Target, a peptidase S26 domain-containing protein from flowering plants: MKQWRIIAKEAIARASIIGKFLCLLHVTDAYVLSSNHVVGPSMLPTLNITGDVVLVEHLSHRLGKLGSGDLVLVRSPLDPKKTLTKRIVAMEGDKVTFSLDPTRSHSSRSLVVPKGHVWIQGDNLYVSRDSRHFGPLPYGLIEGKVFMRVWPPSSFGFLGE

Starting binder, a nanobody: QVQLVESGGGLVQAGGSLRLSCAASGFTGTVWRMEWYRQAPGKEREGVALAYTDGHGTRYADSVKGRFTISRDNAKNTVYLQMNSLKPEDTAVYYCNVHIKSGSREFSDYWGQGTQVTVSA

Folding the sequences together gives this model.
Amino acid sequence: MKQWRIIAKEAIARASIIGKFLCLLHVTDAYVLSSNHVVGPSMLPTLNITGDVVLVEHLSHRLGKLGSGDLVLVRSPLDPKKTLTKRIVAMEGDKVTFSLDPTRSHSSRSLVVPKGHVWIQGDNLYVSRDSRHFGPLPYGLIEGKVFMRVWPPSSFGFLGE
Amino acid sequence: QVQLVESGGGLVQAGGSLRLSCAASGFTGTVWRMEWYRQAPGKEREGVALAYTDGHGTRYADSVKGRFTISRDNAKNTVYLQMNSLKPEDTAVYYCNVHIKSGSREFSDYWGQGTQVTVSA
């Protein structure tokens, strides 16, 4: 008879709903929002040297919605075991002219940020290793957009502008 | 052509104060970040202070925090560095670095020529 087929269809439908819900939870946790502990002086005064816990959202970089001024979590191109928190200064197609040494003639350098890359810089004046040192950062190394500090409680608040 | 005019350096006794100025002119676009660096004889250049023009605040090197104050006048495209409680180790050439956004897609930075600050014991 067809009775076991009806039971099987209902079981499959319920399992599908449960499966969709679990996938949604997994996607939300893995790809929407996470927290990260940021340590070091490269983003002072925006972030403390002793370490802050920040919220990182993972949608903007996947949707191509990042822009100049955004604070981002990136994988270090110099040490793949490390992540960095830096600020995007320029996007692909933007022209960047910079100089690291005021006393050297012809020390200014110019480049157009290549397709698929961004130009990032730390907020700290003298300890930031950023695009001035390693060049444009591939967009694929951006892991998320930092938008809020949740620890320490005295510094709780949004980081964006 | 962009010009940065630094002023306010000189000789001062320890514990004294100086105010440095850096005026930027000759550019199209907007200044979005201004910085002070210093270089003592025989040492590498180090950052001292920065200011953003868009309200992201200011930042100071640990060695000058609490003693130096950066400020700016956006109408004049000028940044100031108020240096209080000066110490002999603050003796250096101080440089202004200005970051300019021209149009929507050009970013550049420029350096001043430097101004000498000498702090006598």

The site spans target strand residues, including V89 and G93 to T97, and loop residues such as P45, S68 and D123 to Y126. The binder's CDR3 pairs backbone to backbone with target K95 and T97, while CDR2 lies by target P45 and D123. Numbering is sequential along each chain, with no antibody scheme, and all mutations are in the binder. Every structure and outcome here is computed, not measured.

## Trial 1

Q: Would you expect E106D/S108D to destabilise the complex?

A: Yes, it is likely destabilised. In CDR3, E106 rests against target K95 and S108 against target T97, but the variant has no reliable pose. Two short carboxylates may suit this strand pairing poorly, though neither can be blamed individually. The starting design remains the running best.

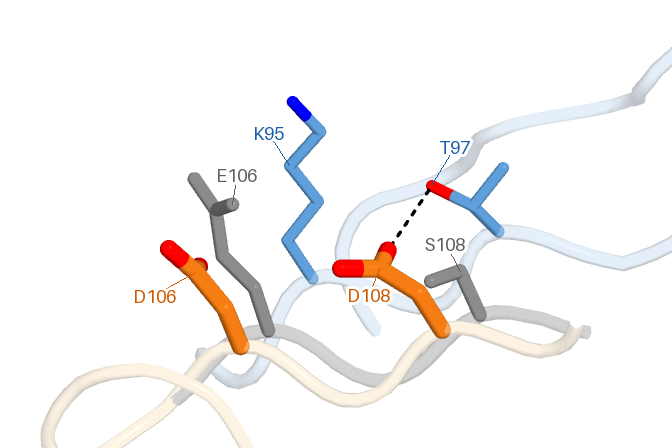
E106D/S108D by target K95 and T97, with old side chains gray, new ones orange and target residues blue. These views use one predicted model apiece and draw its polar contacts as dashes; only those that persist from model to model count as bonds in the text.

## Trial 2

Q: Rank Y52I/D54M against the running best: which binds more strongly?

A: The variant is predicted to be stronger, and both CDR2 mutations are kept. I52 replaces tyrosine's hydrogen bond to target D123 with packing, and M54 reaches target G69, where aspartate had no stable contact. Binder R33 gains a hydrogen bond to the backbone of target N124, while binder S108 loses its packing on target T97. Nonpolar side chains seem to suit this patch, but the credit cannot be divided.

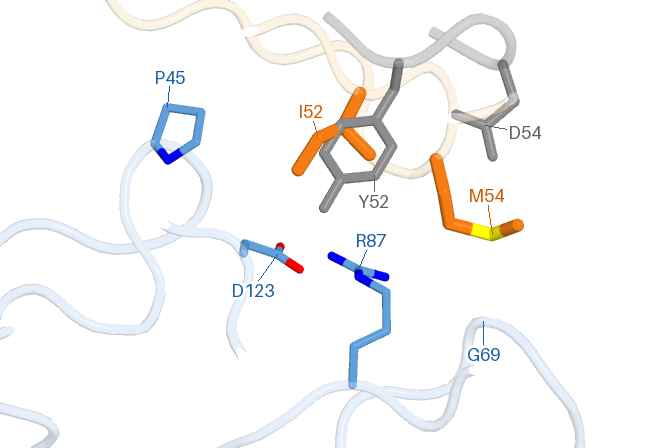
Y52I/D54M near target P45, G69, R87 and D123.

## Trial 3

Q: What's the likely effect of F107Y?

A: Likely a gain in binding, so it is carried forward. Tyrosine keeps this CDR3 position's packing on target V89 and backbone bonds to K95 and T97, but gives up A90 and D94. The pose shifts: binder W32 gains target S68 and G69, and binder R33 loses two hydrogen bonds. The benefit may come from this reseating, since the hydroxyl has no evident partner.

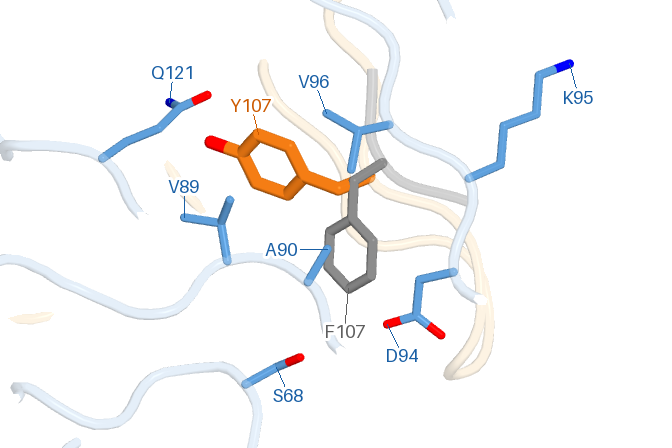
F107Y among target V89, K95, V96 and Q121.

## Trial 4

Q: Should D109E go into the affinity-maturation round?

A: Optional; predicted binding is about the same, and D109 stays. Aspartate only grazes target T97, whereas the longer glutamate hydrogen-bonds to target S99 and target S108. These bonds may merely replace ones made with water.

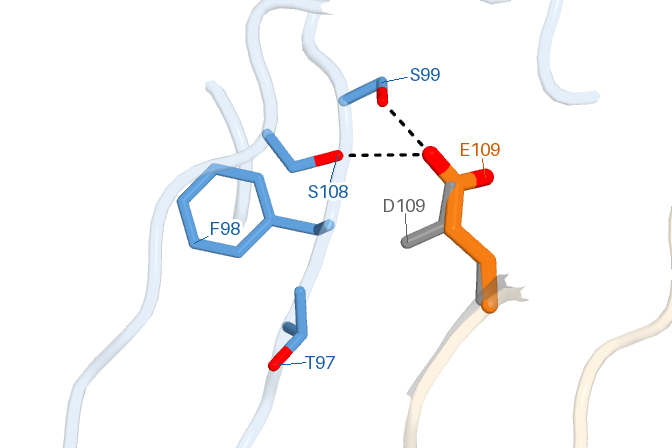
D109E near target T97, F98, S99 and S108.

## Trial 5

Q: Would you expect S104L/E106I to destabilise the complex?

A: Yes, it is likely much less stable, and the pair is dropped. In CDR3, S104 brushes target D94 and E106 lies on target K95; the variant finds no dependable pose. Hydrophobic side chains may be ill suited to these charged neighbours, but either mutation could be responsible.

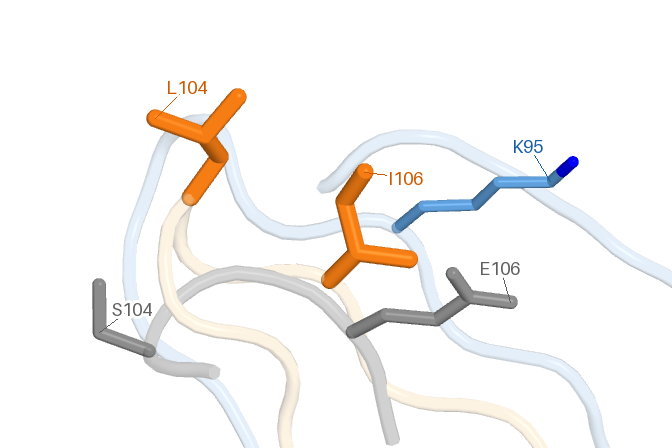
S104L/E106I beside target K95.

## Trial 6

Q: Rank E106D/Y107Q against the running best: which binds more strongly?

A: The running best, by a wide predicted margin, so it stands. The original residues pack against target K95 and V89, and Y107 supplies backbone bonds to the target strand. The variant cannot be placed with confidence. Losing the aromatic ring is a plausible cause, though this trial cannot separate it from shortening E106.

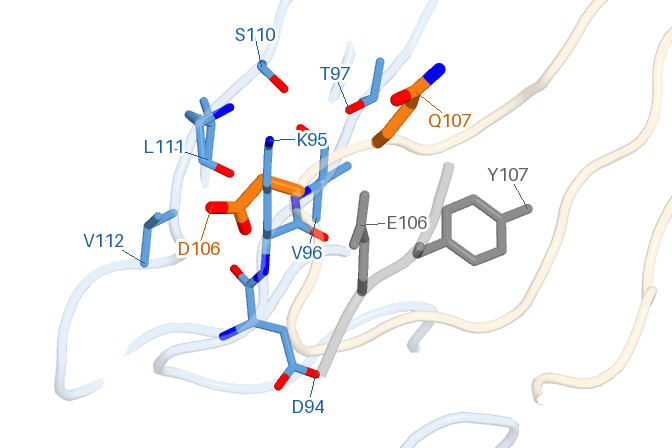
E106D/Y107Q, overlaid on the running best's pose, near target D94 to T97.

## Trial 7

Q: What's the likely effect of D109P?

A: Likely a gain in binding, and it joins the running best. Proline packs against target T97, which aspartate hardly reaches. Binder E35 gains a hydrogen bond to target Y126 and binder Y107 gains packing on target V96, though binder Y37 leaves target P102. Proline's ring may hold CDR3 in a favorable shape.

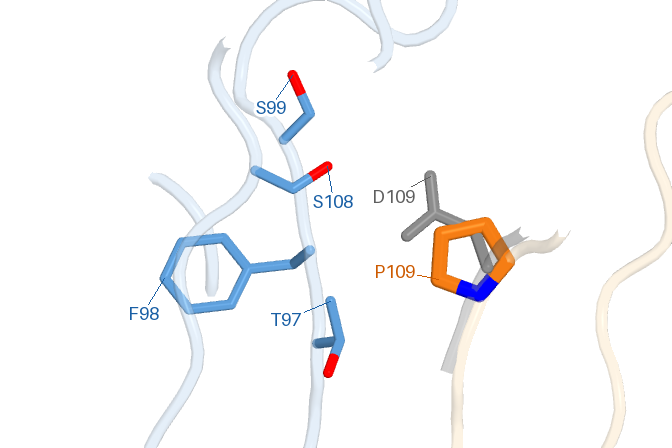
D109P near target T97, F98 and S99.

## Trial 8

Q: Should Y107R go into the affinity-maturation round?

A: No; it is predicted to undermine binding badly. Tyrosine lies against target V89 and V96, and with arginine no convincing pose emerges. A flexible, charged chain is probably a poor substitute for a flat ring against two valines.

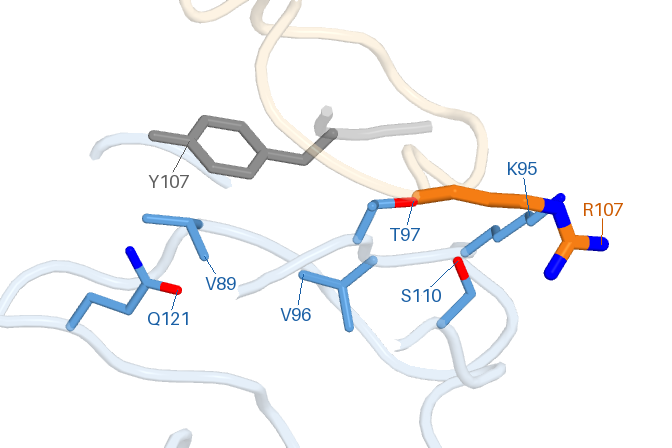
Y107R, overlaid on the running best's pose, near target V89, V96 and Q121.

## Trial 9

Q: Would you expect G47M to destabilise the complex?

A: No, stability likely stays about the same, and G47 is retained. This framework glycine scarcely meets target Y126, while methionine packs against it. There appears to be room for a side chain, but little reward for adding one.

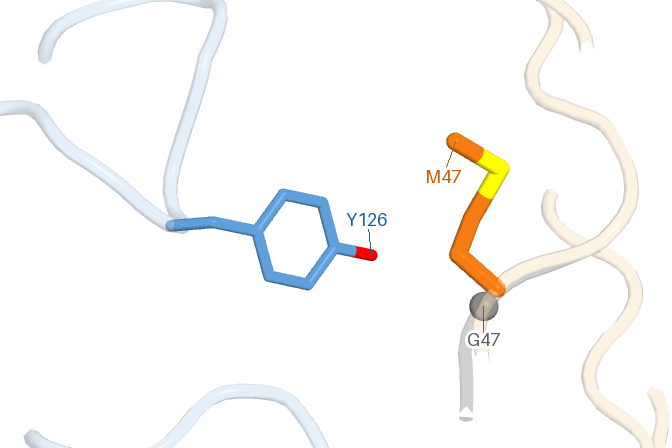
G47M beside target Y126.

## Trial 10

Q: Rank L50D/I52K against the running best: which binds more strongly?

A: The running best is predicted to be stronger and stays. In CDR2, D50 loses leucine's light contact with target P45 and D123. K52 still packs on D123, without a salt bridge, but loses isoleucine's contact with P45. The binder's E35 hydrogen bond to target Y126 also goes, as does Y107's packing on target V96. This patch seems to prefer nonpolar partners, although the two mutations are not separated.

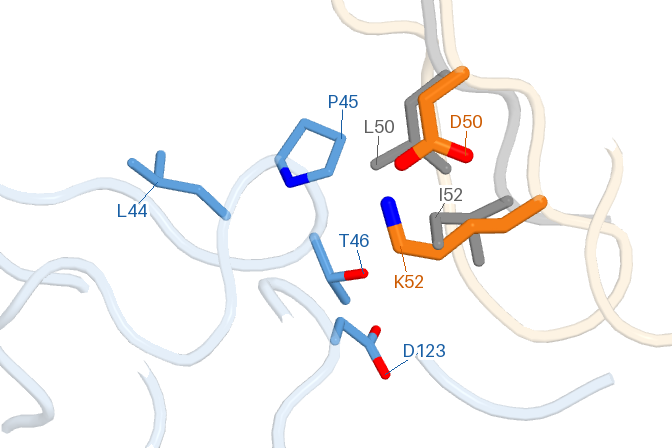
L50D/I52K near target L44, P45, T46 and D123.

## Trial 11

Q: What's the likely effect of R105N?

A: Likely no real change in binding, so R105 stays. Asparagine gives up the salt bridge to target D94 but preserves the backbone bond to target K95. This suggests that the backbone matters more than the charge at this CDR3 position.

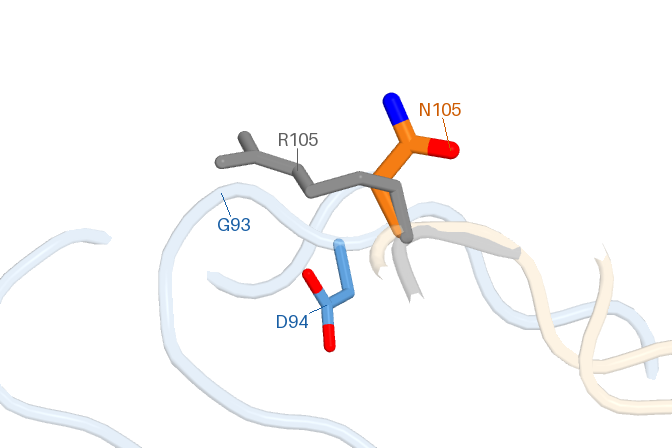
R105N near target G93 and D94.

## Trial 12

Q: Should P109L go into the affinity-maturation round?

A: No; modelled binding is far worse. Proline sits against target T97, while the leucine variant has no trustworthy pose. Since aspartate and glutamate are tolerated here, hydrophobicity alone is unlikely to explain proline's advantage. Its compact, rigid shape may matter more.

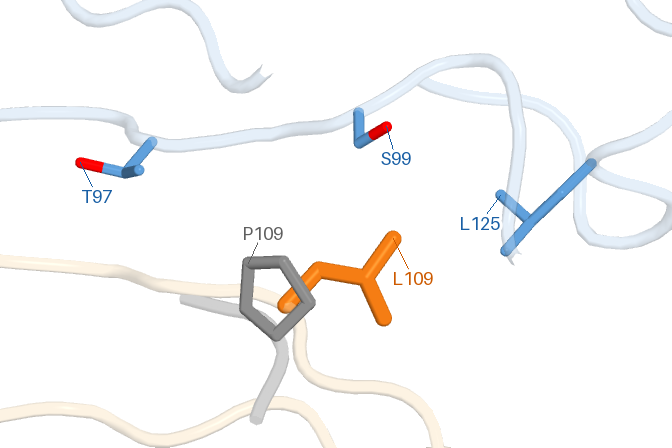
P109L near target T97, S99 and L125.

## Trial 13

Q: Would you expect G103N/S108A to destabilise the complex?

A: No, it is likely stabilised, and both CDR3 mutations are kept. A108 packs against target T97, which serine only skims, while binder position 103 has no lasting target contact before or after. Binder R105 gains packing on target D94 and a hydrogen bond to the backbone of E92. Alanine may fit threonine's methyl group, or asparagine may reshape the loop; neither is tested alone.

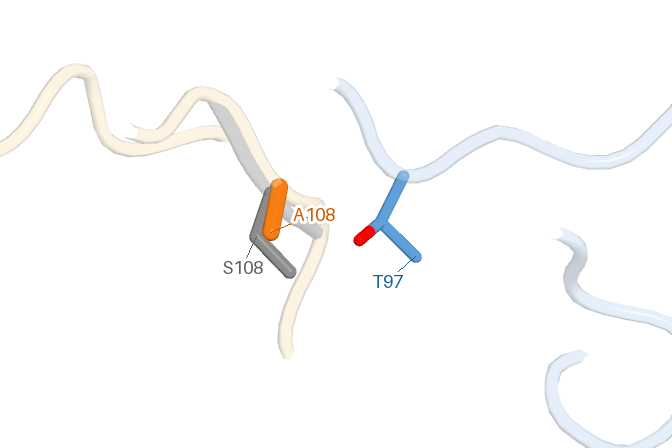
S108A beside target T97.

## Trial 14

Q: Rank K101V against the running best: which binds more strongly?

A: Neither; their predicted binding looks equivalent, and K101 stays. This CDR3 lysine hydrogen-bonds to target S68 and the V89 backbone, and forms a salt bridge with D94. Valine instead packs on S68 and V89. Binder W32 trades target S68 and G69 for R87 and D123, and binder Y107 gains a hydrogen bond to target Q121. The gains and losses apparently cancel.

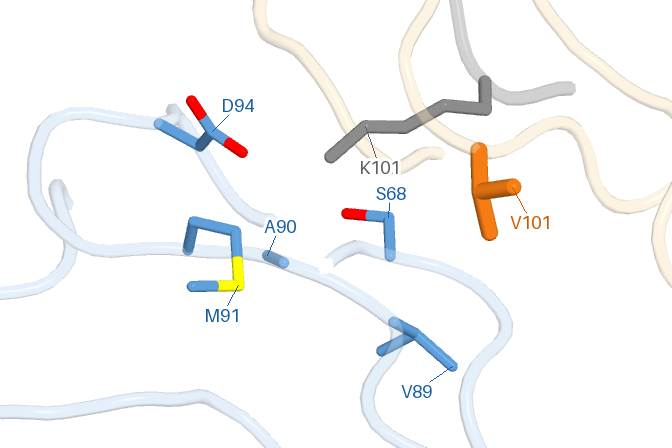
K101V near target S68, V89 and D94.

## Trial 15

Q: What's the likely effect of Y107Q?

A: Likely a large loss in binding, so tyrosine stays. Y107 packs on target V89 and bonds to the K95 and T97 backbone, whereas the glutamine variant has no credible pose. This mutation alone could therefore account for trial 6, and it strengthens the case for an aromatic ring.

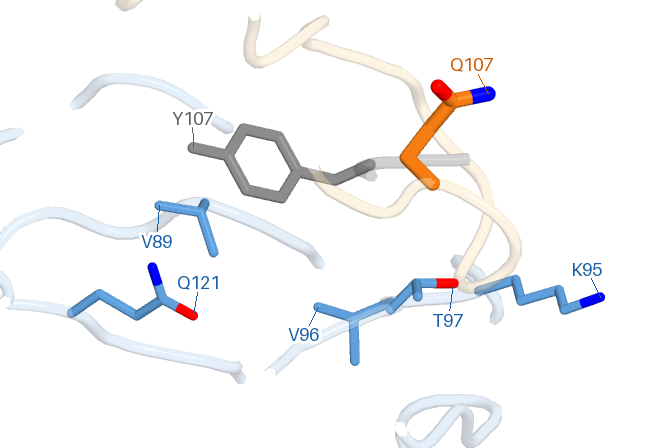
Y107Q, overlaid on the running best's pose, near target V89, K95 and T97.

## What the target wants

The best design carries Y52I/D54M/G103N/F107Y/S108A/D109P, has a confidently modelled interface, and is predicted to bind far better than the start.

Final sequence: QVQLVESGGGLVQAGGSLRLSCAASGFTGTVWRMEWYRQAPGKEREGVALAITMGHGTRYADSVKGRFTISRDNAKNTVYLQMNSLKPEDTAVYYCNVHIKSNSREYAPYWGQGTQVTVSA

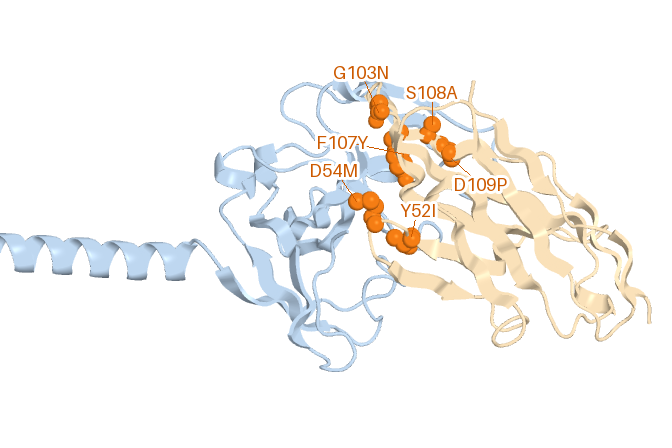
The final complex, with the target pale blue, the binder pale orange and side chains that differ from the start as orange spheres.

The predictions favor a CDR3 that pairs with the target backbone at K95 and T97. Binder position 107 calls for an aromatic ring against target V89, with tyrosine ahead of phenylalanine. Against target T97, they favor proline at binder 109 and alanine at 108, the latter tested only alongside N103. In CDR2, they favor nonpolar L50, I52 and M54 across target P45, D123, G69 and R87. Binder positions 47, 101 and 105 look more forgiving, and either salt bridge to target D94 appears individually dispensable.

The predictions argue against arginine or glutamine at binder 107, leucine at 109, and the charged pair D50/K52. Binder E106 is safest left against target K95: every variant that replaces it fares worse, although each also carries a second mutation.